The target is a bacterial CoA-binding domain-containing protein.

Target sequence: METVAVLGASPKRERYSHQAIMLLQKHGHRVIPVNPGHDMIDGIAVARSLSMISEAVDTVTVYVAPAHLDSQLGALKTLQPRRVIFNPGAEHPEAMRALAAQGIAVEAACTLVMLRTGQYDQD

Starting minibinder: METLKEVHKKAMAKASAEMKKKYPNIDKEPNWEDLRDEMIADFQKEFEKYRKEYLKEKKKELKKQ

Here is the predicted structure of the unmutated complex.
């Protein structure tokens, strides 16, 4: 079991960031959706930003545009997750290098595929 | 086991490379969120395609041993 922040979580069922919340929960993980525009997604309390998270986070899975990530990078460094996954379309090479320099594992991958194929758990 | 992990890793890498070719400037698009989800949908399809191909190849290699 991990604590996973979904950065760019969506209340819309057709969005993959929404599907990621559901699938992560199905795999037994604690999920913290992060979205500045919502308080709740499907009964799950949403953090408005990474800086509002007061617990340790193992993985941050990124579904925000690179320009949007720029405003969150400081909070992400402070949070010190074990791993950050950049989903297709969200890749931010500069941020990835900065996080790696801090000893944070960085992956350009699809979280949904990782979960479905047993690649999410690194052990 | 290690064979399955190896296949998934290769398929993931192949799908990632194809997505970079198909969506070279996605970060500059005003409709980024929709394009991101199209890219994720395509990634899932490409991953599954290569996963199946590489599994067949690996099964043939093991039978030759």
């Amino acid at each position: 079991m991990e604590t996973v922040a979904v950065l760019g979580a969506s209340p819309k069922r057709e969005r993959y960031s929404h599907q990621a919340i559901m699938l992560l929960q199905k795999h037994g993980h604690r999920v913290i959706p992060v979205n500045p525009g919502h308080d709740m997604i499907d009964g799950i309390a949403v953090a408005r930003s990474l800086s509002m998270i007061s617990e340790a986070v193992d993985t941050v899975t990124v579904y925000v545009a690179p320009a949007h990530l720029d405003s969150q990078l400081g909070a992400l460094k402070t949070l010190q997750p074990r791993r950050v996954i950049f989903n297709p379309g969200a890749e931010h090479p500069e941020a990835m290098r900065a996080l790696a320099a801090q000893g944070i594992a960085v992956e350009a991958a699809c979280t949904l595929v990782m979960l479905r194929t047993g690649q999410y758990d690194q052990d | 086991m290690e064979t399955l992990k190896e296949v998934h890793k290769k398929a993931m890498a192949k799908a990632s490379a194809e997505m970079k070719k198909k969506y070279p400037n996605i970060d500059k698009e005003p409709n980024w969120e929709d394009l991101r989800d199209e890219m994720i949908a395509d990634f899932q399809k490409e991953f599954e395609k290569y996963r199946k191909e590489y599994l067949k190849e690996k099964k043939k290699e093991l039978k030759k041993q």

All structures and binding outcomes here are computed predictions, not laboratory measurements.

The first variant makes the binder changes K5->L, E33->D and D34->R. K5 grazes target D123, while E33 and D34 form salt bridges with target R15. The variant underperforms the starting design in silico. L5 rests against target Q122, but both salt bridges disappear. Shortening one acid and reversing the other's charge probably makes a poorer partner for the arginine.

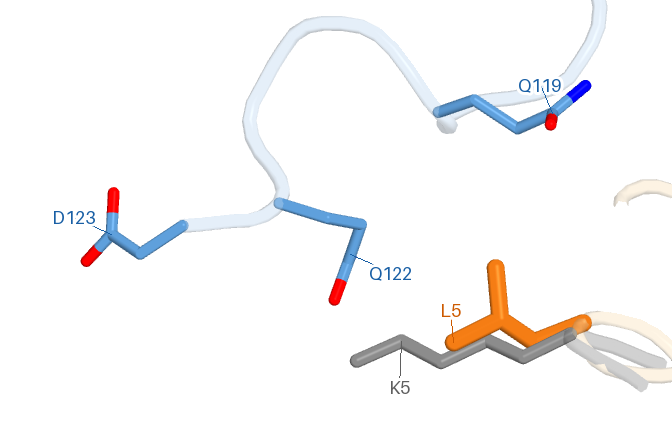
K5->L near target Q119, Q122 and D123, with the old side chain gray, the new one orange and target residues blue. Only one of the repeated predictions is pictured each time, with dashes for its possible hydrogen bonds; the discussion ignores those that don't recur across predictions.

Next come W32->A, A41->Y and F47->T. W32 covers target Y63, V64, A65, G89 and A90; A41 touches target Y16; F47 meets target V113 and T117. Predicted affinity is far lower. A32 has no lasting contact, T47 only brushes V113, and Y41 stays against Y16. The loss of two aromatic packing surfaces is the likely cause.

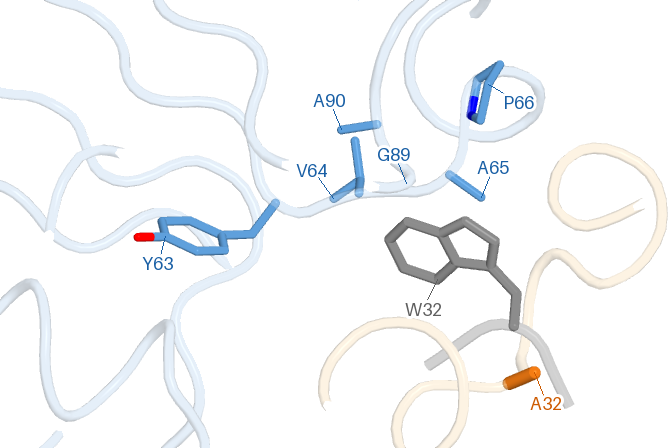
W32->A beside target Y63 to P66, G89 and A90.

M12->N replaces a methionine in the binder's first helix that lies against target V113 and M114. This variant ranks better and becomes the parent, the design on which further changes are made. N12 hydrogen-bonds to the backbone of target A108, which apparently outweighs the lost methionine packing and binder H8's lost contact with target T117.

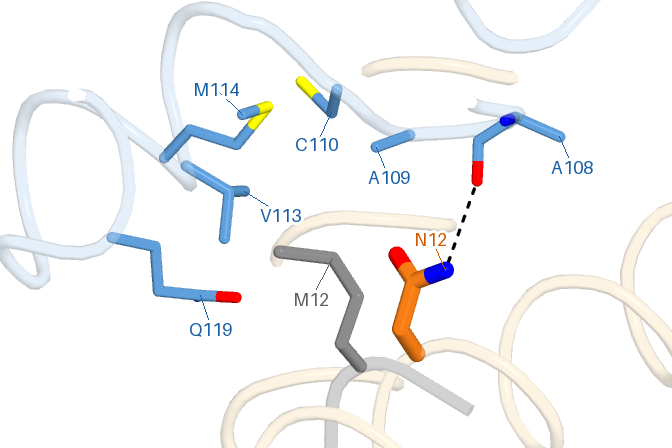
M12->N near target A108, V113 and M114.

V7->I and Q44->I accompany the reversal N12->M. V7 has no stable target contact, N12 bonds to target A108, and Q44 hydrogen-bonds to target R116 and touches V113. By the model, the variant is less likely to bind. M12 packs against target A109 and V113, while I44 only skims the surface. The hydrophobic replacements seem not to repay the lost hydrogen bonds.

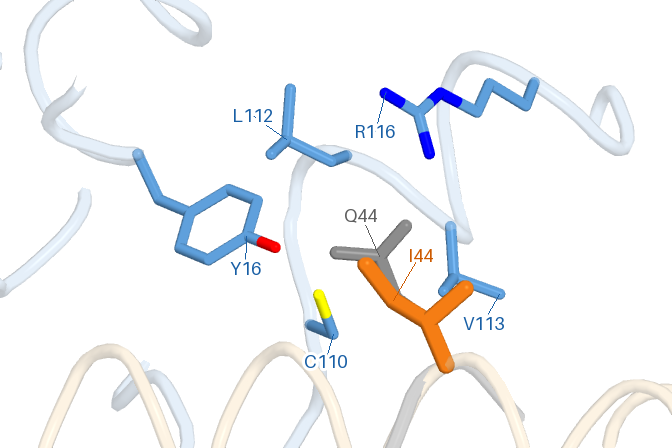
Q44->I near target Y16, V113 and R116.

W32->Y is paired with K58->L. Besides its broad packing, W32 hydrogen-bonds to the backbone of target G89; K58 lies outside the interface. The pair outperforms the parent in silico, and both changes are carried forward. Y32 bonds to the backbone of target V64, A65 and G89, while L58 stays uninvolved. A ring with a hydroxyl plausibly suits this exposed backbone, although the tyrosine's effect is not isolated.

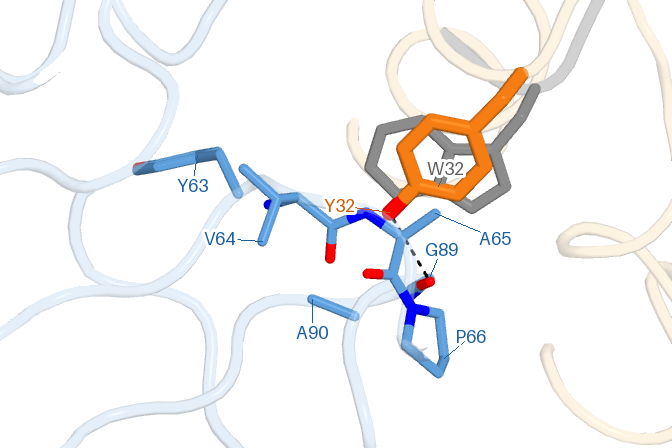
W32->Y among target V64, A65 and G89.

Another variant combines D27->N, E33->Q and F43->K. D27 touches target P66, E33 pairs with target R15, and F43 lies across target P88, C110 and V113. It ranks worse. N27 keeps its contact, but Q33 retains only a backbone hydrogen bond to R15, and K43 reaches only P88. Both the missing salt bridge and a charge on a nonpolar patch may contribute.

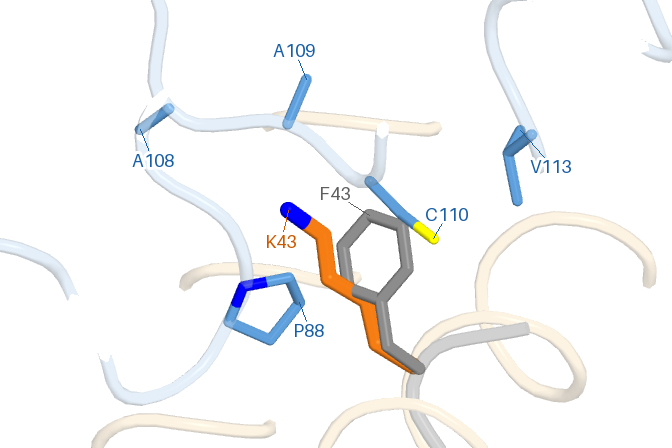
F43->K near target P88, C110 and V113.

D27->A trims the binder loop residue resting on target P66. Predicted affinity is essentially unchanged, and the parent stays. A27 still touches the proline, suggesting that this contact does not need a carboxylate.

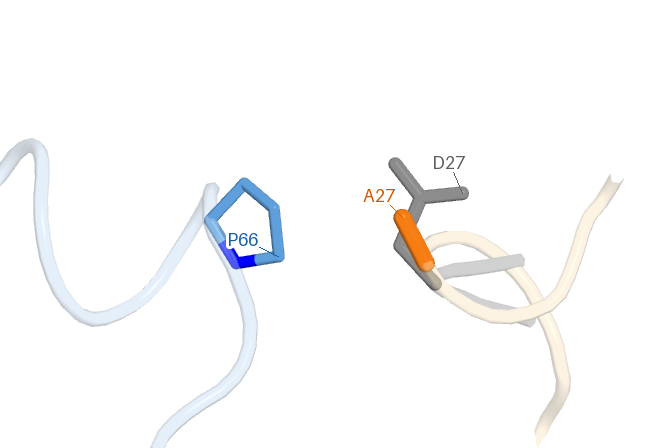
D27->A beside target P66.

I26->S, E33->Q and A41->L alter residues that contact target G89, R15 and Y16, respectively. The variant underperforms by a wide margin in silico. S26 lets go of G89 and Q33 hardly reaches R15, while L41 remains on Y16. Losing loop packing together with a salt bridge may explain the drop.

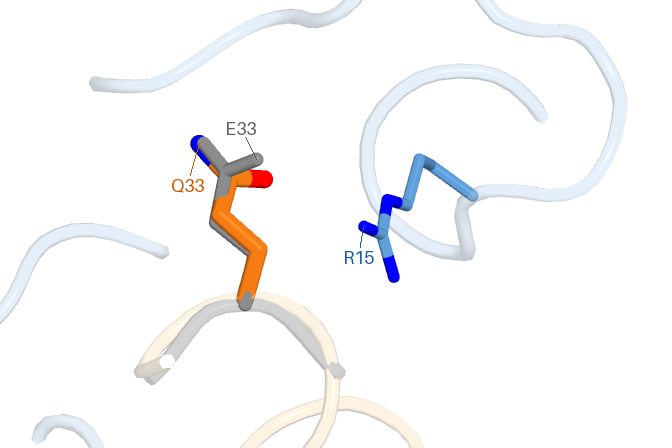
E33->Q beside target R15.

N12->W and M39->K replace the asparagine bonded to target A108 and a methionine lying over target P88 and G89. The result ranks worse than the parent. W12 spreads across target A109, C110, V113 and M114 and bonds to Q119, and K39 forms a salt bridge with target E91. These gains apparently fail to offset losing the A108 bond and binder I26's contact with target G89.

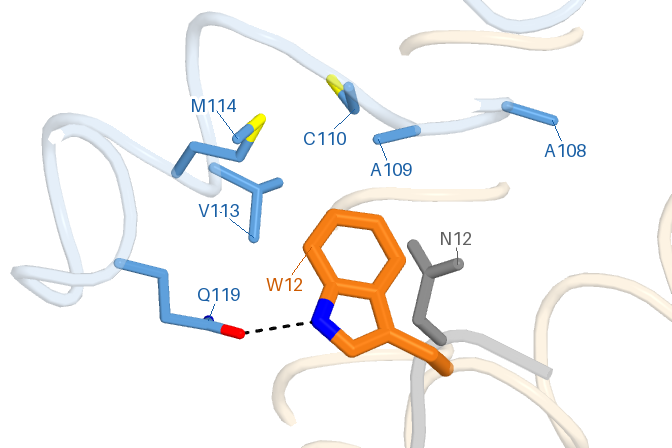
N12->W near target A108, M114 and Q119.

S16->L, M39->V and A41->S come together. Binder S16 has no lasting target contact, M39 covers target P88 and G89, and A41 touches target Y16. Predicted affinity is higher, and all three changes enter the parent. L16 reaches target P88 and A108, while V39 and S41 keep their predecessors' partners. The leucine's added nonpolar packing is a plausible reason, but no variant separates the three.

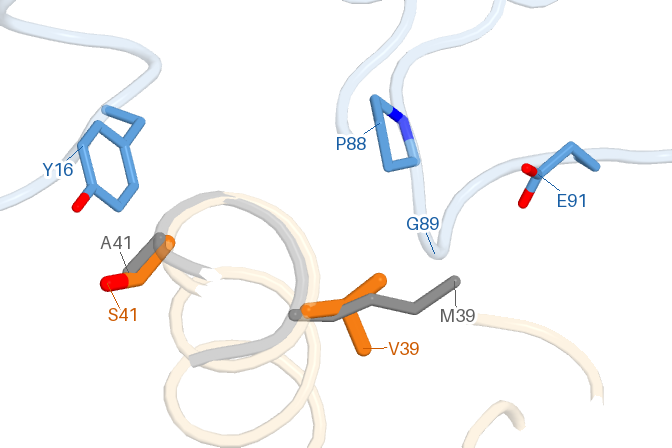
M39->V and A41->S near target Y16, P88, G89 and E91.

The next variant carries N12->Y, V39->K and Q44->M. In the parent, N12 and Q44 hydrogen-bond to target A108 and R116, and V39 sits on target P88 and G89. The model finds binding far less likely. Y12 bonds to the backbone of target C110, K39 pairs with target E91, and M44 meets target Y16 and L112. Both original hydrogen bonds vanish, as does binder L16's packing, perhaps because the bulky tyrosine holds the first helix away.

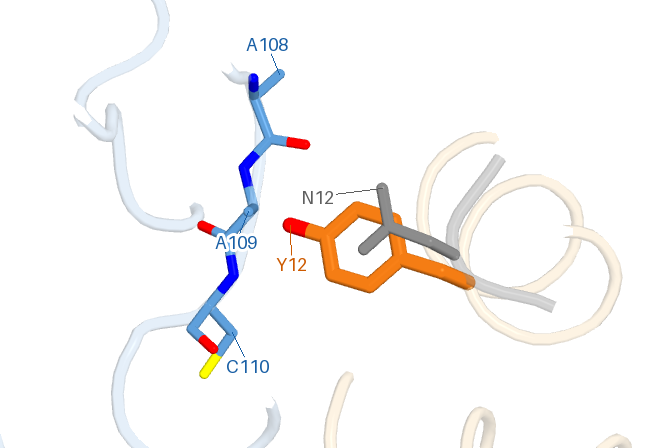
N12->Y near target A108, A109 and C110.

V39->K alone replaces the valine on target P88 and G89. It ranks about the same and is not kept. K39 preserves that packing and adds the salt bridge to target E91, possibly offset by contacts lost at binder L16, I26 and R36. The preceding variant's drop therefore more likely involves positions 12 or 44.

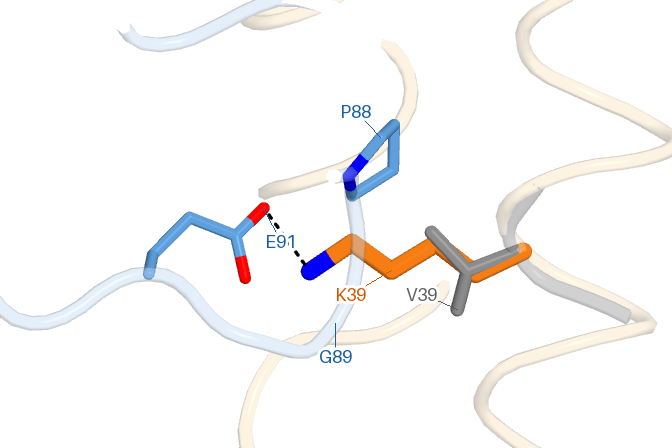
V39->K near target P88, G89 and E91.

D27->L and V39->Q change the residues touching target P66 and target P88 and G89, respectively. The variant ranks far worse. The model cannot place this binder on the target reliably, so contacts offer no explanation.

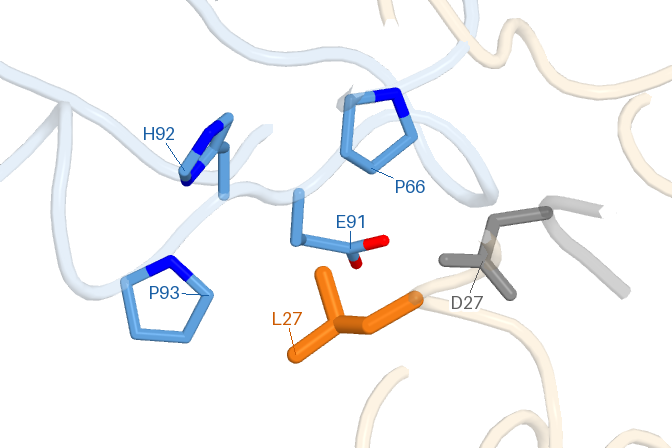
D27->L near target P66, E91, H92 and P93, with the variant laid onto the parent's pose.

L16->I, R36->F and Q44->D follow. Binder L16 touches target P88 and A108, R36 hydrogen-bonds to the backbone of target Y63 despite the nearby positive charge of target R15, and Q44 bonds to target R116. Predicted affinity is much lower. F36 packs against target Y63 and P88 to A90, D44 forms a salt bridge with R116, and I16 keeps only A108. The Y63 bond is gone, along with binder D37's bond to the backbone of target Y16, and these may matter more than the relief of charge repulsion.

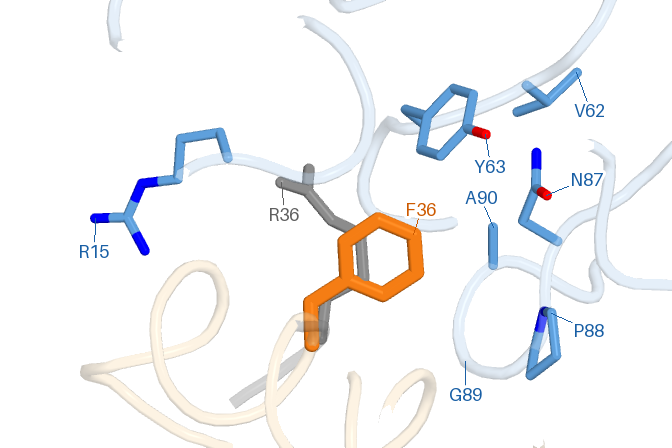
R36->F near target R15, Y63, P88 and G89.

N12->Y is combined with Y32->W. N12 bonds to the target backbone at A108, and Y32 does so at V64 and G89. In silico, the variant greatly underperforms. No dependable pose emerges, so disruption of those bonds is only a conjecture.

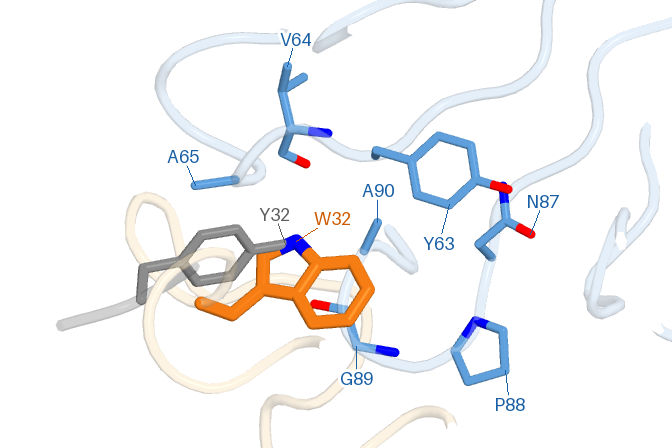
Y32->W near target V64, A65 and G89, with the variant superimposed on the parent's pose.

D27->I puts a branched hydrophobic side chain where aspartate touches target P66. Binding is less likely, by the model. I27 makes no persistent contact. Since alanine is tolerated in an earlier parent, shape is a likelier cause than lost charge.

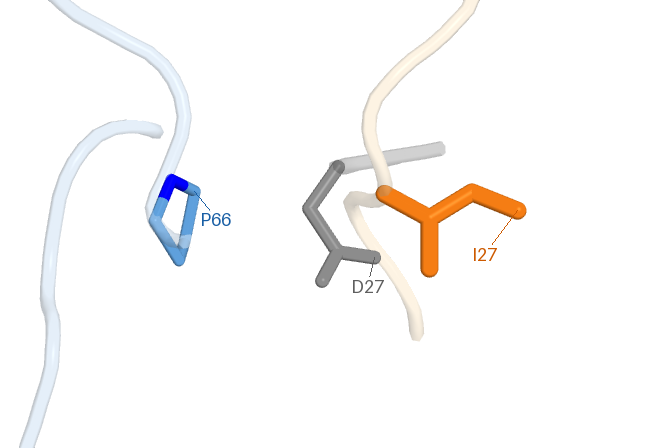
D27->I beside target P66.

D37->S changes a residue that forms a salt bridge with target R15 and both touches target Y16 and bonds to its backbone. Predicted affinity falls sharply. S37 hydrogen-bonds to R15 and still touches Y16, but the salt bridge and backbone bond are lost, as is binder E33's salt bridge. The carboxylate appears to secure this target loop in a way a neutral hydroxyl cannot.

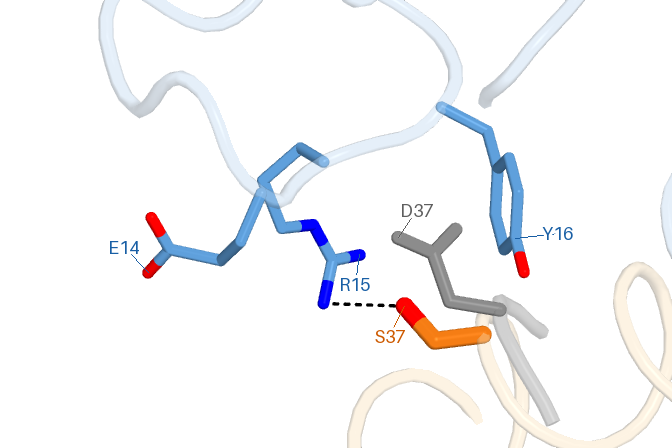
D37->S near target E14, R15 and Y16.

I40->V is made with R51->G. I40 nestles among target Y16, Y63 and P88, while R51 has no stable target contact. The variant ranks much worse. V40 touches only Y16, and the binder shifts on the target. The smaller side chain may underfill the site, and glycine may weaken the helix; their effects cannot be separated.

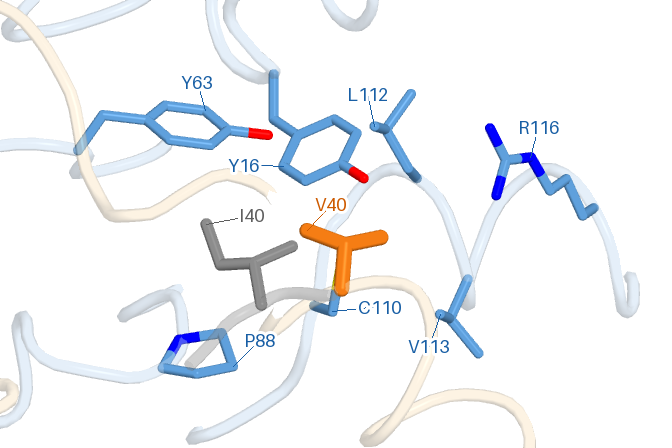
I40->V among target Y16, Y63 and P88.

The best design overall carries M12->N, S16->L, W32->Y, M39->V, A41->S and K58->L. It ranks far better than the start, and its interface is predicted with confidence.

Final sequence: METLKEVHKKANAKALAEMKKKYPNIDKEPNYEDLRDEVISDFQKEFEKYRKEYLKELKKELKKQ

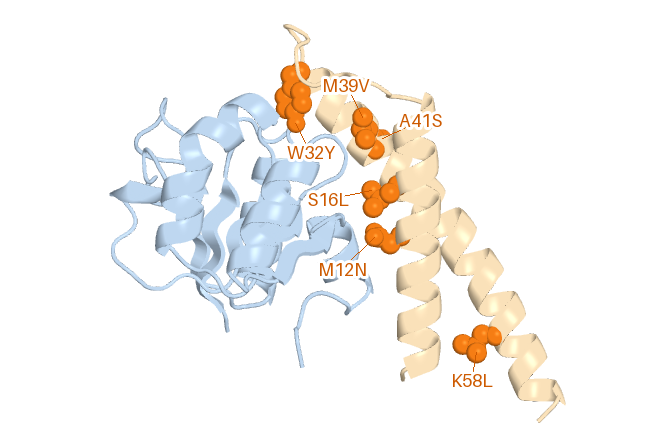
The final complex, with the target pale blue, the binder pale orange and side chains that differ from the start as orange spheres.

The predictions favor a binder that hydrogen-bonds to the target's exposed backbone: N12 to target A108, Y32 to target V64 and G89, R36 to target Y63, and D37 to target Y16. Single changes support asparagine at 12 and aspartate at 37 most directly. Combined changes suggest keeping acids at 33 and 34 beside target R15, and glutamine at 44 facing target R116. They also favor nonpolar packing, with binder L16, I26, I40, F43 and F47 covering the surface around target P88, G89 and V113.

Binder position 39 accepts valine or lysine, and position 27 tolerates aspartate or alanine better than isoleucine. The predictions argue against bulky aromatics at 12, stripping the rings from 32, 43 or 47, and removing negative charge near target R15. Extra packing or a new salt bridge tends to be a poor trade when it costs one of the established backbone hydrogen bonds.